The target is an ABM domain-containing protein from Comamonadaceae.

Target sequence: MRAVMVRYRVKPEMAAENERLVRAVYAELQAVKPAGLSYQTHKLADGVSFVHVAMYGDGVLESPLPGLTAFKAFTADIKARCDELPVTQELQPIGFFSSLS

Starting nanobody, numbered sequentially along the chain: QVQLQESGGGLVQAGGSLTLSCAVSGLDFDIYDFGWFRQAPGKEREFVAAINWSGSSTYYTDSVKGRFTISRDNAKNTVFLQMNSLKPEDTAVYYCAAGHVMNLGFPRSPRSYDYWGQGTQVTVSS

Here is the predicted structure of the unmutated complex.
């Protein structure tokens, strides 16, 4: 199992647009339901910083995200939306639990 | 428009060295991971080396560890592959590839990369 996170900060006037673009990605994910992916996006309390976490199941060797039309739209101008550019970090998975319905 | 332009290939004797360069334009270099792949005649394209957006992580296929070094120069928008102690089995077309950091992709997987160069031939004679 592989885990990775990305964090970035958008310009305050771009926060609503960034969230709109991310919500479109999640609408596409709900339709496509790609196997082997757990994906979360959170906006931090400052209202402008975003964290995405991806986890890939054992045996998964590629990300489904680049193939999504909404994901391409989300990334196309992300630098122009940012005050702090995306930085990624590999994570060591220690545990996972969910009972959300 | 995005361009990845490889250079530095050629003919070299076994044991020799070459430096490949990949000049990148039309993308925001600082938010891309880069990789080198190679394809020999009659074989599938294979992973050689990768470097993440910050340069803090590098990855190599086992057959090139200790001989090849990937690096990046963000001021020049260029990725390099230093190839030392070359062997005839290193003969291939070498491709540079770029993948957006938001892809959260796999460094060794060709599908993690959005853009590809045209390739440069490396021929290692015995």
């Amino acid at each position: 199992m592989r885990a990775v996170m990305v964090r970035y900060r958008v310009k305050p006037e771009m926060a609503a647009e960034n969230e709109r673009l991310v919500r479109a990605v999640y609408a596409e994910l709900q339709a496509v339901k790609p196997a082997g992916l757990s994906y979360q996006t959170h906006k931090l309390a400052d209202g402008v910083s975003f964290v995405h976490v991806a986890m890939y199941g054992d045996g998964v060797l590629e990300s489904p995200l680049p193939g999504l039309t909404a994901f391409k739209a989300f990334t196309a101008d992300i630098k122009a939306r940012c005050d702090e550019l995306p930085v990624t970090q590999e994570l060591q998975p220690i545990g996972f639990f969910s009972s959300l319905s | 428009q995005v361009q990845l332009q490889e250079s530095g290939g050629g003919l070299v004797q076994a044991g020799g060295s070459l430096t490949l360069s990949c000049a990148v334009s039309g993308l925001d270099f600082d938010i891309y991971d880069f990789g080198w792949f190679r394809q020999a005649p009659g074989k599938e394209r294979e992973f050689v080396a990768a470097i993440n957006w910050s340069g803090s992580s590098t990855y190599y296929t086992d057959s090139v560890k200790g001989r090849f070094t990937i690096s990046r120069d963000n001021a020049k928008n260029t990725v390099f592959l230093q190839m030392n102690s070359l062997k005839p089995e290193d003969t291939a077309v070498y491709y540079c590839a770029a993948g957006h950091v938001m892809n959260l992709g796999f460094p060794r997987s060709p599908r993690s990369y959005d853009y590809w160069g045209q390739g440069t031939q490396v021929t290692v004679s015995s």

All structures and outcomes here are model predictions, not experimental results.

## Design 1: N103D and L104G

With these CDR3 replacements, predicted binding is far weaker than for the starting nanobody, which remains the incumbent. D103 keeps the asparagine's contacts, but G104 loses the leucine's hold on target V4 and V6 and a backbone hydrogen bond to Y56. Uncovering that hydrophobic surface is a likely cost, though the new charge may contribute.

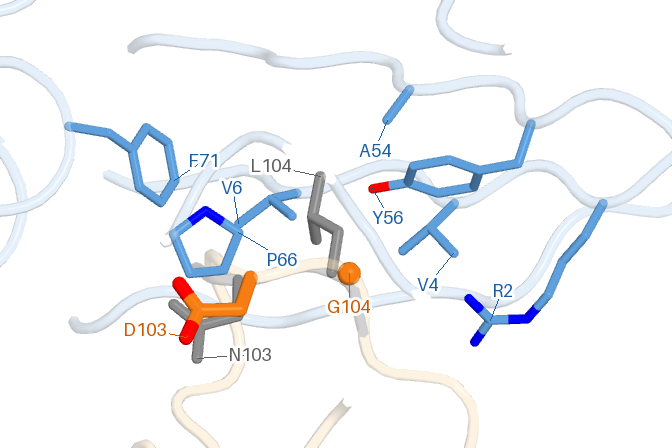
L104G and N103D near target V4, V6, Y56 and P66, with old side chains gray, new ones orange and target residues blue. These views use one predicted model apiece and draw its polar contacts as dashes; the text counts only contacts that most of the models share.

## Design 2: Y59M and N103S

This variant is predicted to bind as well as the incumbent and is not kept. In CDR2, M59 gives up a marginal contact with target E90. S103 adds a backbone hydrogen bond to target Y56, while binder D28 loses its salt bridge to K79.

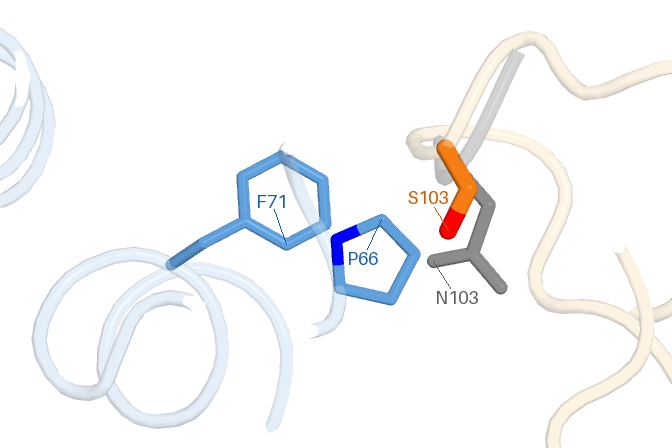
N103S beside target P66 and F71.

## Design 3: W53N and L104F

The computed verdict is improved binding, making this the incumbent. F104 loses the leucine's backbone hydrogen bonds but reaches beyond target V4 and V6 to Y39, H52, A54, L65 and F71. In CDR2, N53 trades contacts with target V87 and T88 for a hydrogen bond to the P86 backbone. The ring plausibly fills a largely hydrophobic pocket better, although neither replacement is tested alone.

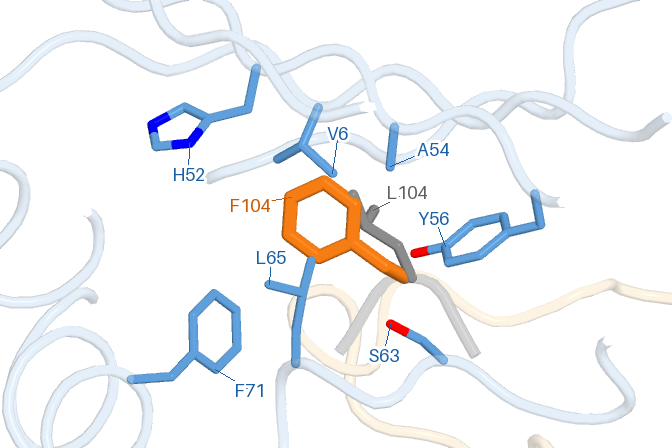
L104F among target V6, H52, A54, L65 and F71.

## Design 4: S57K and F106Q

Predicted affinity turns out lower, so the incumbent stays. In CDR2, K57 loses the serine's hydrogen bond to target Q89. Polar Q106 still meets target R2 but leaves V4 and Y56, which the phenylalanine covered. Either loss could matter.

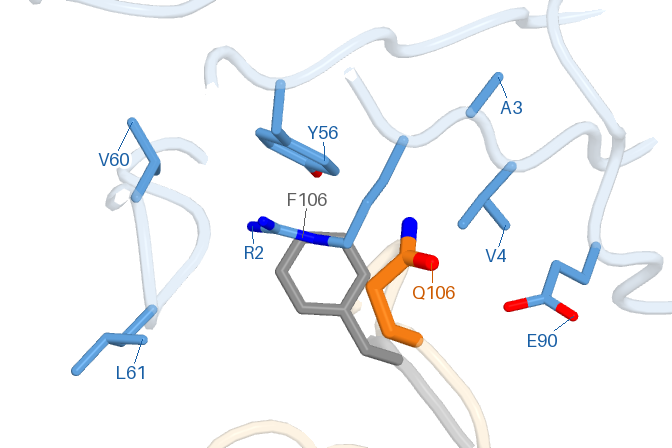
F106Q near target R2, V4 and Y56.

## Design 5: N52S and S109G

Modelled binding deteriorates sharply, and both replacements are dropped. Binder N52 in CDR2 hydrogen-bonds to the backbone of target T88, which the shorter serine hardly reaches. Position 109 in CDR3 only grazes the target before and after. The lost bond is the more visible explanation, though glycine may also loosen the loop.

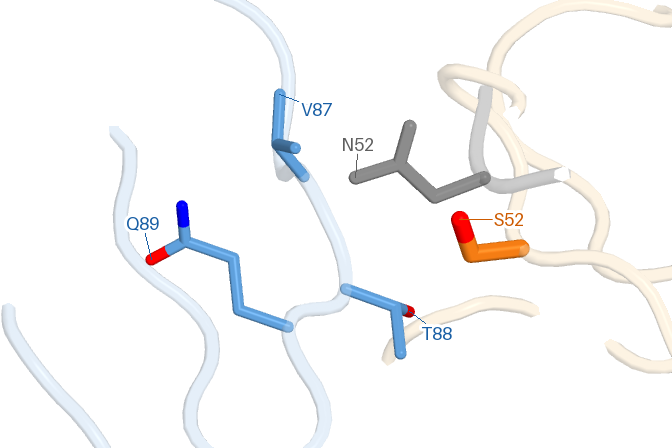
N52S beside target V87, T88 and Q89.

## Design 6: G105F and S109R

In the modelled complex, this variant binds as favorably as the incumbent and is set aside. F105 gains extensive contact, including target Y56, L65, P66 and F71, and R109 settles against L61. However, binder F104 lets go of V4 and V6, suggesting that the neighboring rings compete for room.

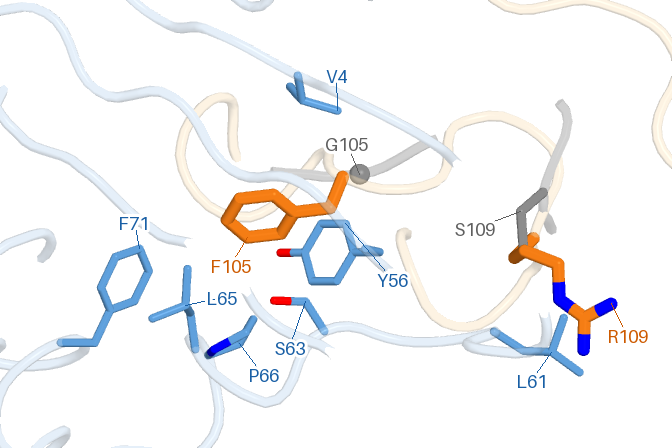
G105F and S109R near target Y56, L61, L65, P66 and F71.

## Design 7: Y59R and M102Y

Predicted binding strength falls far below the incumbent's, and the pair is discarded. R59 forms a salt bridge with target E90 in place of the tyrosine's packing and backbone hydrogen bond. In CDR3, Y102 keeps the methionine's contacts, including target F74, T75 and I78, and adds Y8, while binder F104 loses H52. A rigid ring may fit this hydrophobic site poorly, but R59 could share the blame.

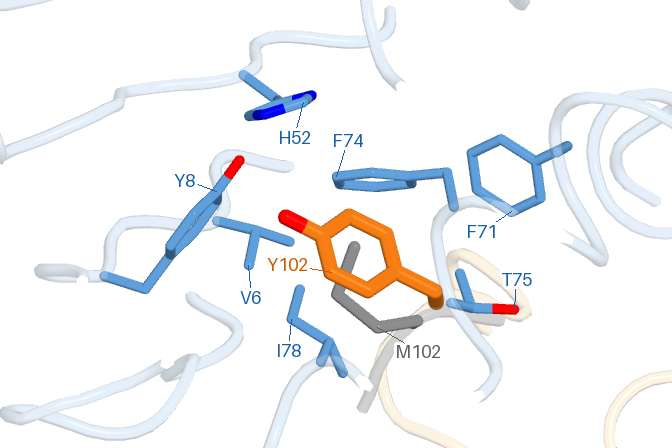
M102Y among target Y8, F71, F74, T75 and I78.

## Design 8: P107F

This variant is predicted to be a better binder and becomes the incumbent. The proline rests against target E90 alone. F107 also covers T88 and forms a backbone hydrogen bond with E90. The gain belongs to this single replacement, probably because it offers both a larger surface and the backbone NH that proline lacks.

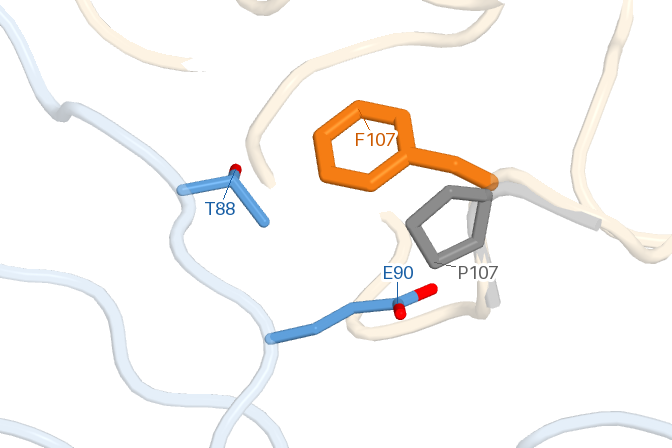
P107F beside target T88 and E90.

## Design 9: D33M and F106L

The predicted verdict is an improvement, and both replacements pass into the new incumbent. In CDR1, M33 lies against target T88, where the aspartate made a hydrogen bond. L106 retains target R2 and Y56 but releases V4, and binder N53 gains a hydrogen bond to the T88 backbone. Removing a charge from the interface may help, but the two contributions cannot be separated.

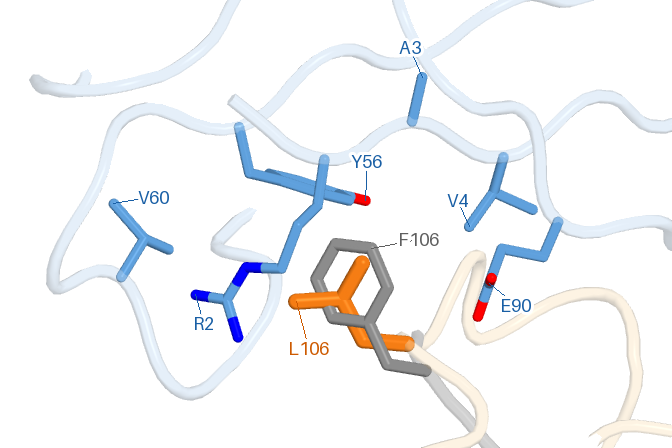
F106L near target R2, V4 and Y56.

## Design 10: N103R and S109A

Computed affinity is essentially unchanged, so the incumbent stands. R103 turns a glancing contact with target P66 into a fuller one, while A109 loses the serine's hydrogen bond to the L61 backbone. Either both effects are small or they cancel.

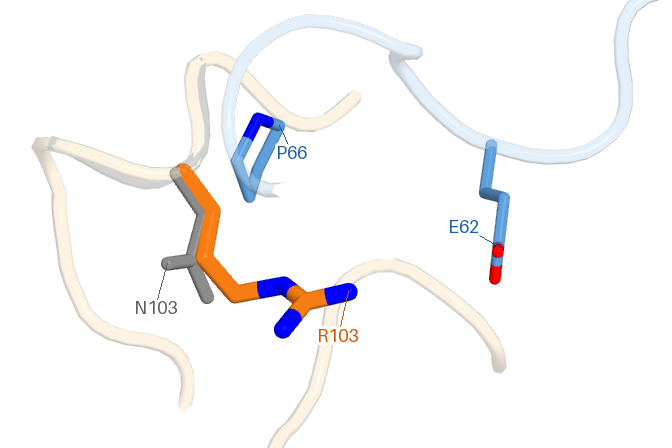
N103R near target E62 and P66.

## Design 11: R108A and R111I

Predicted binding remains comparable, and the incumbent is retained. These CDR3 replacements remove salt bridges to target E90 and E62, respectively, although I111 still touches E62. The charge pairs appear dispensable, perhaps because water competes for them or because new contacts from binder L106 and F107 to E90 compensate.

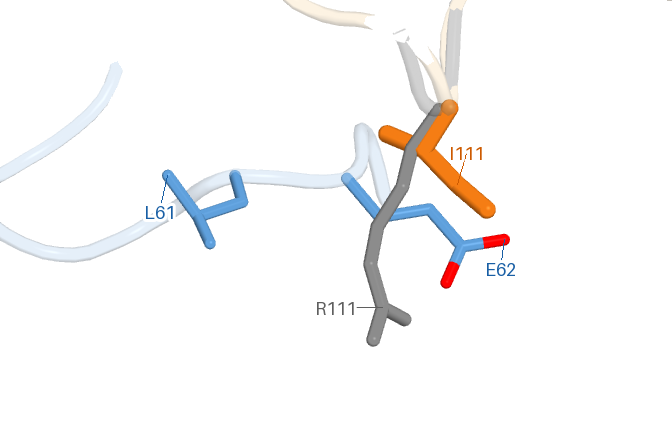
R111I beside target L61 and E62.

## Design 12: F107Q and R111K

This variant is expected to bind as favorably as the incumbent and is not adopted. Q107 loses the ring's contacts with target T88 and Q89 but lies against E90 and makes a backbone hydrogen bond to it. K111 stays against target L61 and E62 without the salt bridge. An aromatic ring therefore seems optional at 107.

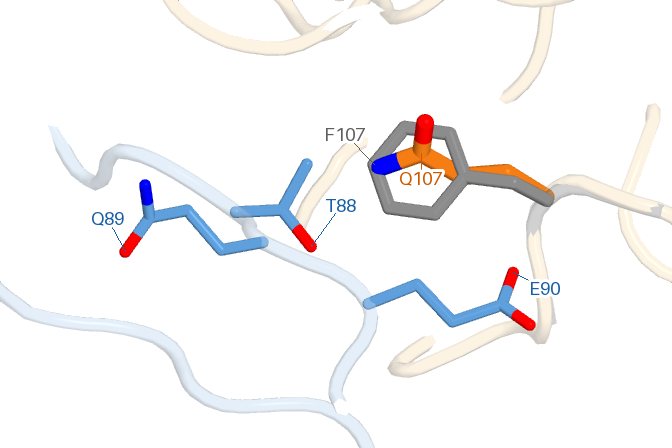
F107Q beside target T88, Q89 and E90.

## Design 13: M102F and S109D

Binding is predicted to be far weaker, leaving the incumbent in place. F102 adds target V6, Y8 and F71 to the methionine's contacts, so contact gains do not explain the result. D109 loses the hydrogen bond to the L61 backbone and brings a negative charge near target E62. Alanine also lost that bond without evident cost, pointing instead to the charge or to a poor fit for the ring, as suspected for Y102.

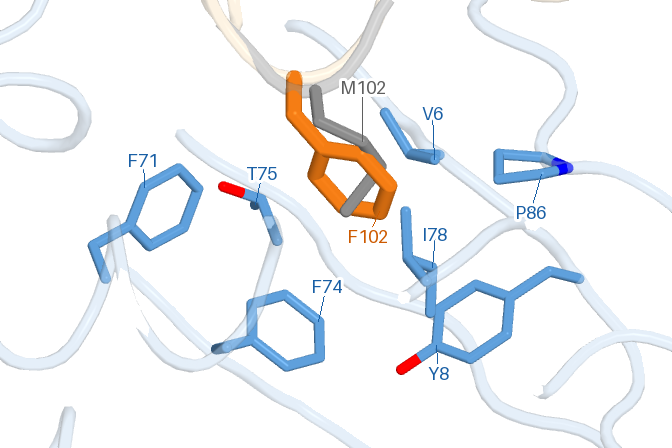
M102F among target V6, Y8, F71, F74 and I78.

## Design 14: L106P

This variant is a worse predicted binder than the incumbent and is dropped. P106 keeps target Y56 but loses the leucine's contact with R2, and binder M102 slips off I78. Proline's short reach and constrained backbone may both disturb the seating of CDR3.

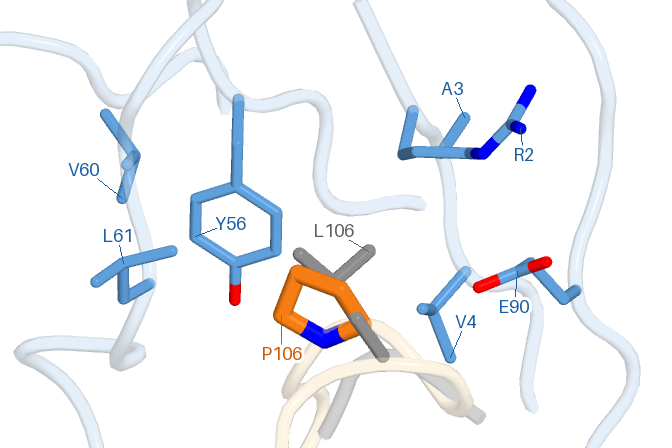
L106P near target R2 and Y56.

## Design 15: D30W and F107G

The computed verdict is weaker binding, so the incumbent holds. In CDR1, W30 forfeits the salt bridge to target K79 and only brushes L85. G107 has a backbone hydrogen bond to target E90 but none of the ring's packing along T88 to E90. Since glutamine is tolerated, having some side chain at 107 may matter, though W30 clouds the comparison.

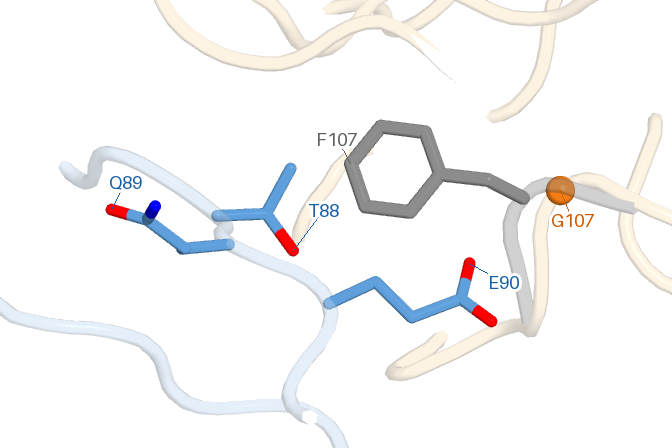
F107G beside target T88, Q89 and E90.

## Design 16: D30S and R111Y

Predicted affinity is about unchanged, and the incumbent stays. S30 loses the salt bridge to target K79 and most contact with L85. Y111 lies against target L61 and E62 without the arginine's charge pairing. Tolerance of S30 suggests that the missing K79 bridge alone does not explain design 15.

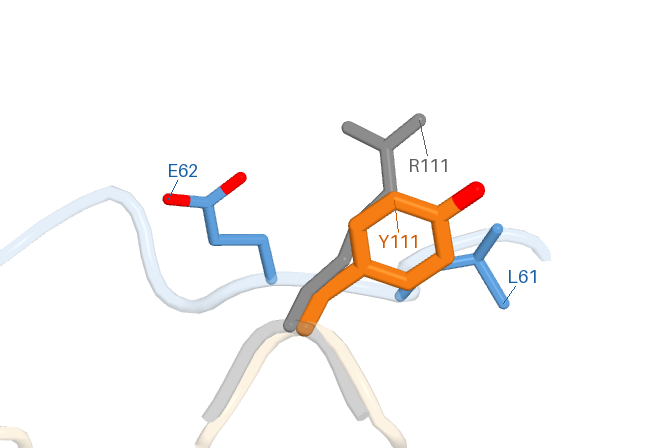
R111Y beside target L61 and E62.

## What the predictions favor

The best design overall is design 9, carrying D33M, W53N, L104F, F106L and P107F. It is predicted to bind far better than the starting nanobody, with a confidently modelled interface.

Final sequence: QVQLQESGGGLVQAGGSLTLSCAVSGLDFDIYMFGWFRQAPGKEREFVAAINNSGSSTYYTDSVKGRFTISRDNAKNTVFLQMNSLKPEDTAVYYCAAGHVMNFGLFRSPRSYDYWGQGTQVTVSS

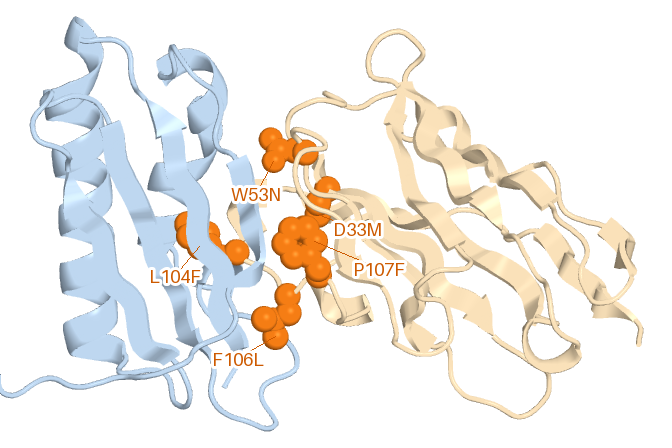
The final complex, with the target pale blue, the binder pale orange and side chains that differ from the start as orange spheres.

The predictions favor a hydrophobic CDR3 center: phenylalanine at 104 among target V6, Y39, H52, L65 and F71, flexible methionine at 102 against F74, T75, I78 and P86, and leucine at 106 against R2 and Y56. Along target P86 to E90, they favor hydrogen bonds from binder N52, N53, S57 and Y59, with M33 against T88. Position 107 appears to want a sizable side chain and a free backbone NH, as phenylalanine or glutamine provides.

Salt bridges from binder 30, 108 and 111 seem optional, and an extra ring at 105 brings no evident gain. The clearest thing to avoid is proline at 106 or 107. Paired replacements also warn, less certainly, against aromatics at 102, glycine at 104 or 107, glutamine at 106, serine at 52 and aspartate at 109.